User: The target is 1,4-dihydroxy-2-naphthoyl-CoA hydrolase from Planctomycetota.

Target sequence: MPVEFSMTRRVTFAETDVAGVMHFSNYYRWMEEVEHAFFRSRGMSVIQDVDGATISWPRVMTSCEYFGPLRFEDEIDLAMTLTDLTDKSMTYEVLFSKAGQRLARGRTKAVCCELLPGGAFRSVAIPASVRAKLAK

Starting minibinder: MTKEKRRSDKYLYEAYLYPVRFDGKDMIRVSAELYPLDTDDYFRISTIDFLMDADDKNKFETIEKMAEENFR

Backbone model:
Amino acid sequence: MPVEFSMTRRVTFAETDVAGVMHFSNYYRWMEEVEHAFFRSRGMSVIQDVDGATISWPRVMTSCEYFGPLRFEDEIDLAMTLTDLTDKSMTYEVLFSKAGQRLARGRTKAVCCELLPGGAFRSVAIPASVRAKLAK
Amino acid sequence: MTKEKRRSDKYLYEAYLYPVRFDGKDMIRVSAELYPLDTDDYFRISTIDFLMDADDKNKFETIEKMAEENFR
């Protein structure tokens, strides 16, 4: 699968425990940052108006497998691969690496939803204009 | 919300299960931490968070299948 988007990020002190190792909760935060940046790189936002509807992408699955620690001041390569694009959902992976060494792999499945008044979600088919930008 | 410690062939895991509503349906949100049984390396933790149908009758088999599918 080709890399759809990549960026780098440095581990900050606030993201680490007393041993200087990044907390697992920050891996998901970093994955969210990658997702948002990917959407921006494609001219979109994870919350946007399309044909009179507000479209959002609630996550229905996230996972992370850890191969080795990320430590304070490490500069991490984050590579995103879009692994599946269905009628209503997208699935992507984010590979965390340093100097070519794999350190973690995250995966997220998100469902294309209309955001309704009152904050509820209703799943919808990915609008054609959005799908075209995701699949570029 | 329930907390369960379970063991599969590959993992010792802790799973938290709690009801949510999504897309007009009653669902169970699962949050799990999994520790591979084939290593004592403390960095080999895996985590997963996902939604399943609230009426799933084989919840722990579903959790274990999700782990197998996501941690290859």

Model: All structures and binding effects here are computed, not measured.

User: What do the binder replacements N70Q and R72S do?

Model: Computed binding holds steady, so the starting design remains the current lead. Gln70 adds a hydrogen bond to target Ser63, while Ser72 loses arginine's backbone hydrogen bond to target Arg105. Gain and loss may cancel.

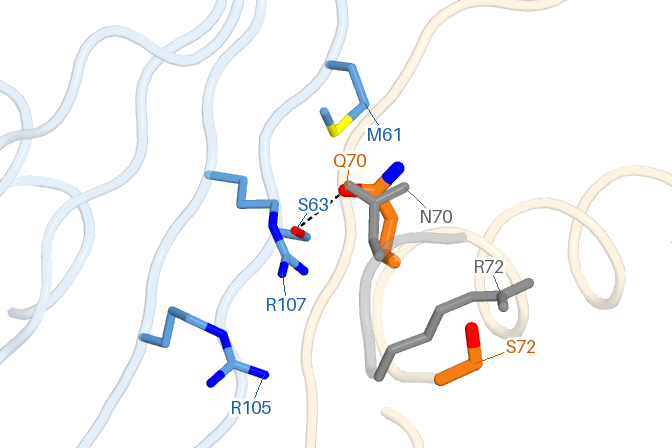
N70Q and R72S with target Met61, Ser63, Arg105 and Arg107; old side chains are gray, new ones orange and target residues blue. Throughout, dashed lines are the polar contacts of just the one model drawn; the discussion ignores those that don't recur across predictions.

User: What about D49W with N70Y?

Model: This mutant is a poorer predicted binder and is dropped. Trp49 adds packing against target Arg59, Val60 and Thr62, but Tyr70, on the binder's helix, loses asparagine's hydrogen bond to target Arg107. Either bulky replacement could be responsible.

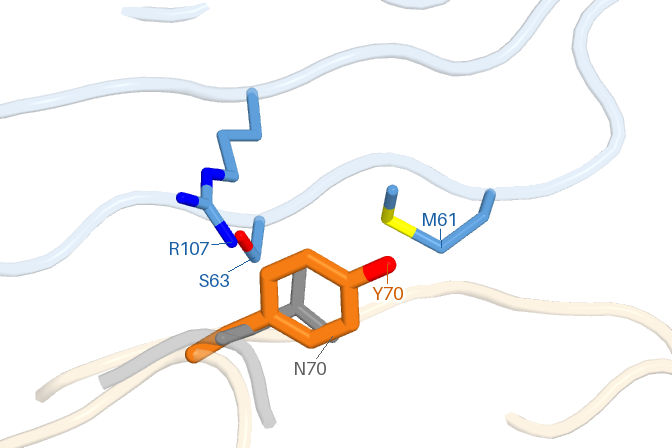
N70Y with target Met61, Ser63 and Arg107.

User: And D23E with F43L?

Model: Computed binding goes down sharply, so neither is kept. In the binder's loops, Glu23 retains hydrogen bonds to target Ser123, but Leu43 loses phenylalanine's contact with target Gly68 and Pro69. Binder Phe22 also parts from target Cys113. Lost packing may explain the fall.

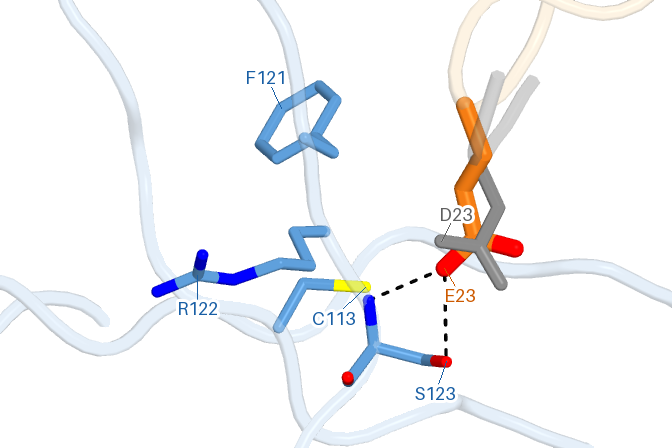
D23E with target Cys113, Phe121, Arg122 and Ser123.

User: How do S46G and N70Q fare?

Model: Computed binding goes up, making this the current lead. The longer Gln70 hydrogen-bonds to target Ser63 as well as Arg107, while Gly46, like serine, only grazes the target. Binder Arg44 gains packing against target Phe24 and Tyr66. Glycine may let the strand settle differently, but neither replacement is tested alone.

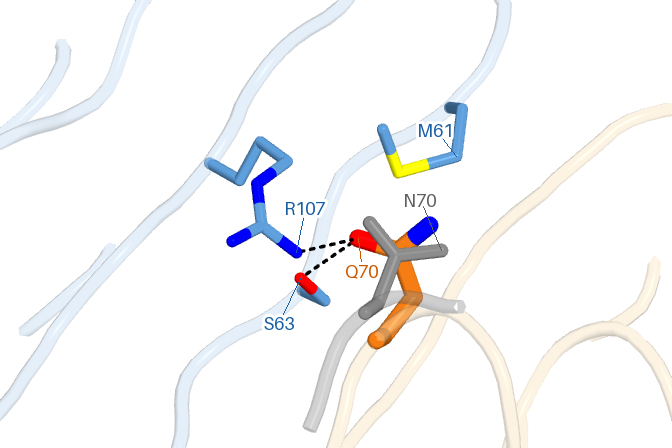
N70Q with target Met61, Ser63 and Arg107.

User: What happens with Y42P and D49I?

Model: Predicted binding is about the same, and the current lead stays. Binder position 42 makes no lasting contact either way. Ile49 keeps aspartate's backbone pairing with target Thr62 and adds packing there, without evident benefit.

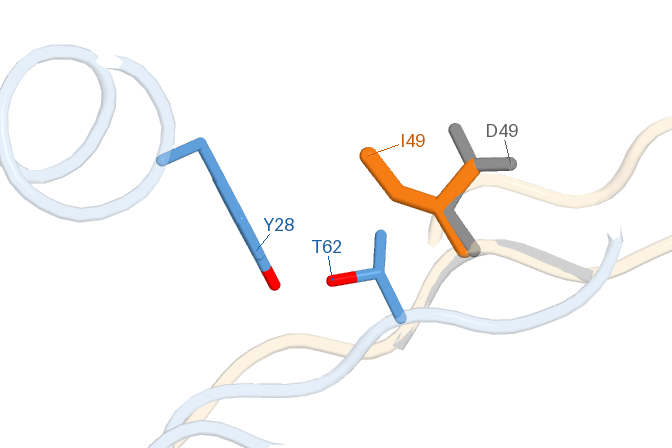
D49I with target Tyr28 and Thr62.

User: And G24V with D49W?

Model: Computed binding goes down, and both are discarded. Val24, like glycine, hardly reaches target Phe121, while Trp49 keeps the backbone bond and rests against target Thr62. These contacts do not explain the decline.

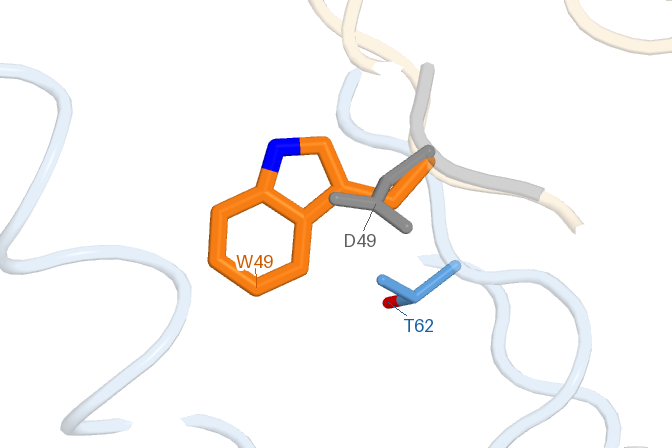
D49W with target Thr62.

User: What do F22L and R29Y do?

Model: They make a far poorer predicted binder, which is set aside. Binder Phe22 nestles against target Pro58, Val60, Cys113 and Phe121, whereas leucine finds no stable contact, suggesting that this hydrophobic patch suits a broad ring. Tyr29 also loses arginine's hydrogen bond to the target's Arg59 backbone, and binder Asp23 loses its bonds to target Phe121 and Ser123.

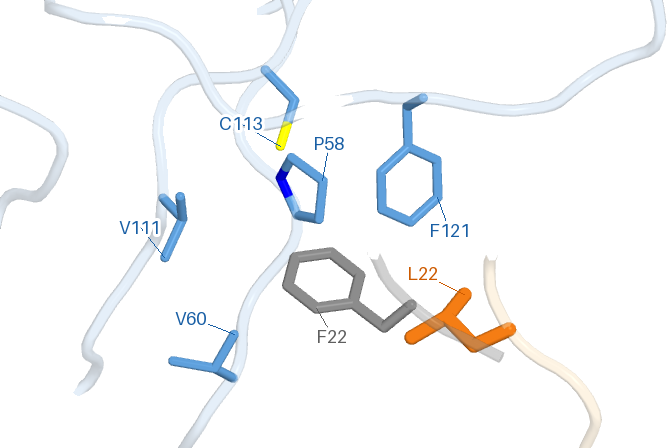
F22L with target Pro58, Val60, Cys113 and Phe121.

User: How about F22M with D23H?

Model: Computed binding goes down steeply, so the current lead stands. The mutant cannot be placed reliably, leaving its contacts unknown. Removing both the binder's ring and the aspartate that bonds to target Ser123 plausibly undoes an anchor.

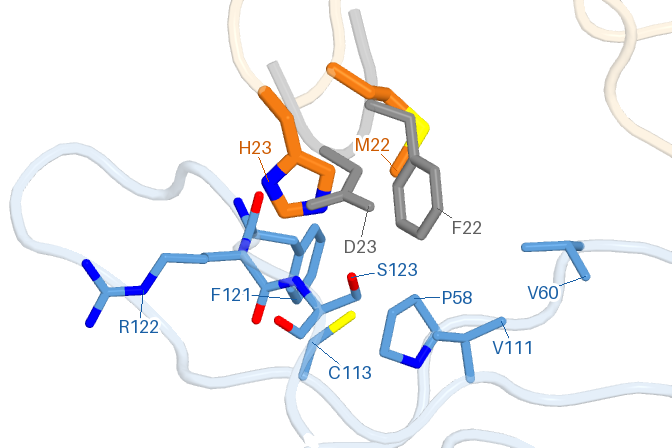
F22M and D23H laid onto the earlier design's pose, with target Pro58, Val60, Phe121 and Ser123.

User: And F71L with R72H?

Model: Computed binding stays level, and neither is adopted. At the binder's tail, Leu71 touches target Glu65 but loses phenylalanine's contacts with Ser63 and Cys64. The His72 backbone bonds to that same glutamate, which arginine only brushes, perhaps compensating.

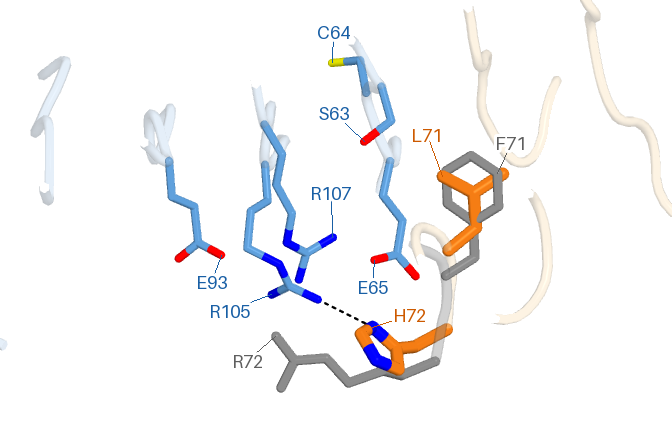
F71L and R72H with target Ser63, Cys64 and Glu65.

User: What comes of F22T and D49S?

Model: This is a much poorer predicted binder and is not kept. No dependable bound arrangement emerges. Small, polar threonine probably cannot cover the target patch around Val60 as binder Phe22 does, though Ser49, at the position paired with target Thr62, may contribute.

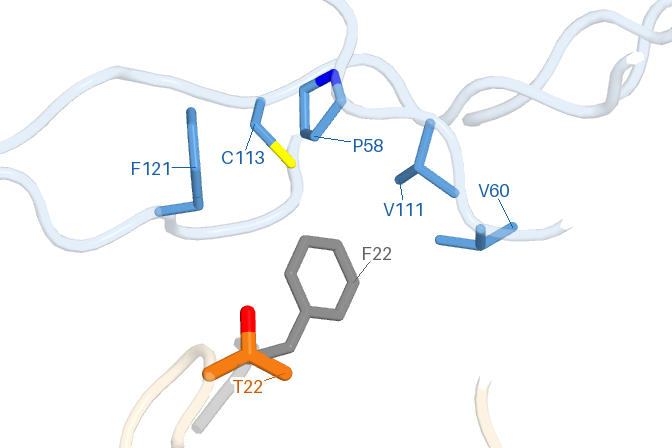
F22T laid onto the earlier design's pose, with target Pro58, Val60, Cys113 and Phe121.

User: What about D49H and E69Y?

Model: Predicted binding hardly moves, leaving the current lead in place. His49 preserves the backbone bond to target Thr62 and adds contact with target Tyr28. Binder Glu69 only skims target Arg107, and tyrosine finds no steady partner.

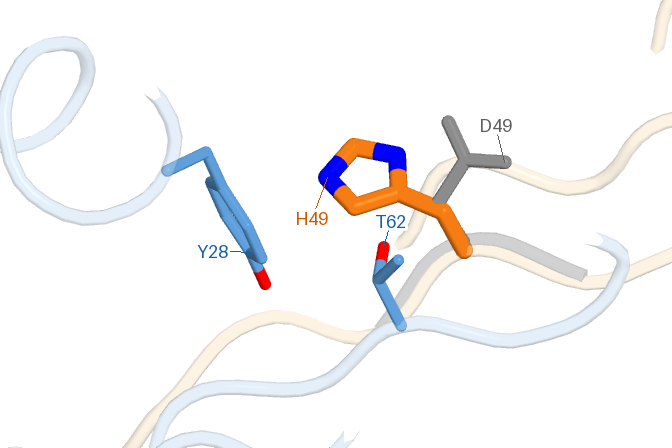
D49H with target Tyr28 and Thr62.

User: And I48L with D49I?

Model: The mutant is a comparable predicted binder, so the current lead holds. Leu48 trades contact with target Ser63 for Met61, and Ile49 adds packing against target Tyr28 and Thr62. Binder Met66 loses contact with target Met61, possibly offsetting the gains.

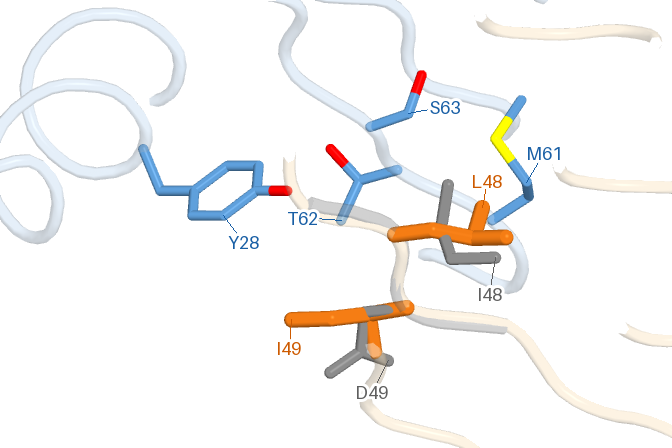
I48L and D49I with target Tyr28, Met61, Thr62 and Ser63.

User: How do D23Q and T47V fare?

Model: Computed binding goes down, and both are dropped. Val47 keeps backbone pairing with target Cys64 but, lacking threonine's hydroxyl, loses hydrogen bonds to target Tyr28 and Tyr66. Gln23 still bonds to target Ser123 but loses the backbone bond to target Phe121. Either loss could matter.

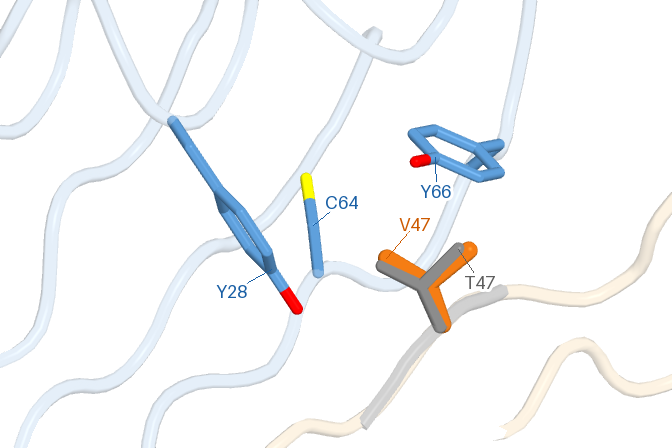
T47V with target Tyr28, Cys64 and Tyr66.

User: What do R44A and F50V do?

Model: Computed binding is essentially unchanged, so neither carries forward. Ala44 keeps contact with target Tyr66 but loses target Phe24, which binder Glu33 now touches. Val50 meets target Met61 as phenylalanine does, suggesting that a ring is optional there.

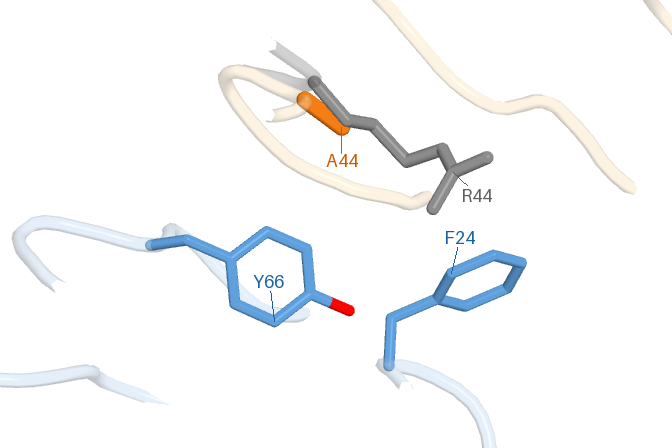
R44A with target Phe24 and Tyr66.

User: And I45W with I48L?

Model: This mutant is a better predicted binder and becomes the current lead. Trp45 keeps isoleucine's backbone pairing and adds packing against target Phe24 and Tyr66. Binder Arg44 leaves those rings to form a salt bridge with target Glu65 and touch target Phe67. Leu48 again shifts from target Ser63 to Met61. Its earlier neutral showing points toward the aromatic packing as the cause, without isolating it.

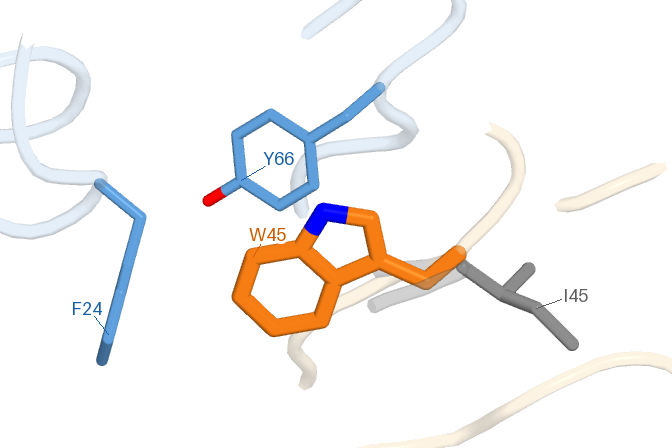
I45W with target Phe24 and Tyr66.

User: What happens with D49I and R72S?

Model: Computed binding goes up, and both join the current lead. Ile49 adds packing against target Thr62. Ser72 removes a positive charge close to target Arg107 and hydrogen-bonds to target Glu65 and Arg105, where arginine bonds only to the latter. Both replacements appear in earlier neutral mutants, so the benefit may depend on their combination or surroundings.

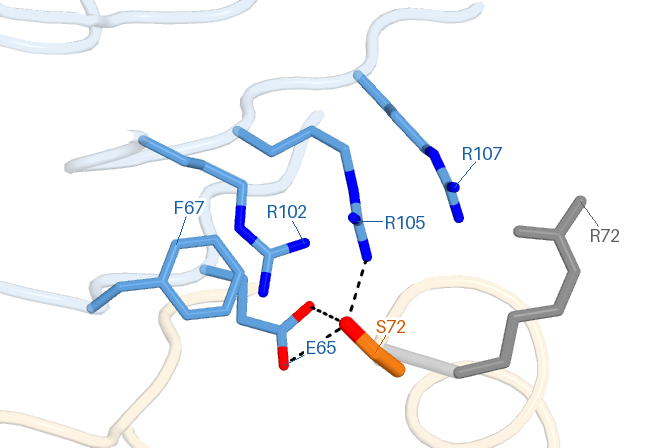
R72S with target Glu65, Arg105 and Arg107.

User: Which design is best overall?

Model: The one carrying I45W, S46G, I48L, D49I, N70Q and R72S. It is a far better predicted binder than the start, with a confidently modelled interface.

Final sequence: MTKEKRRSDKYLYEAYLYPVRFDGKDMIRVSAELYPLDTDDYFRWGTLIFLMDADDKNKFETIEKMAEEQFS

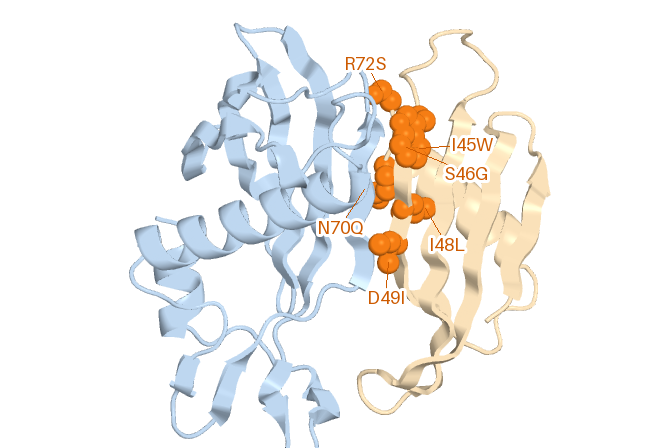
The final complex, with the target pale blue, the binder pale orange and side chains that differ from the start as orange spheres.

User: What does this target want from a binder?

Model: The predictions favor a binder strand whose positions 45, 47, 49 and 51 pair with the backbone of target Tyr66, Cys64, Thr62 and Val60. Along it, they suggest a large aromatic at 45, a hydroxyl at 47 for the target's tyrosines, and hydrophobic side chains at 48 and 50 against target Met61. Binder position 49 accepts isoleucine, aspartate or histidine, but both mutants with tryptophan there fare worse.

Beyond the strand, they favor binder Phe22 on the hydrophobic patch, Asp23 beside target Ser123, and Phe43 against target Gly68 and Pro69. Avoid disturbing these: every mutant replacing one lowers computed binding, though always with a second replacement present. Near target Arg105 and Arg107, neutral hydrogen-bonding residues such as binder Gln70 and Ser72 appear to suit the final design, where a positive charge at 72 looks less favorable.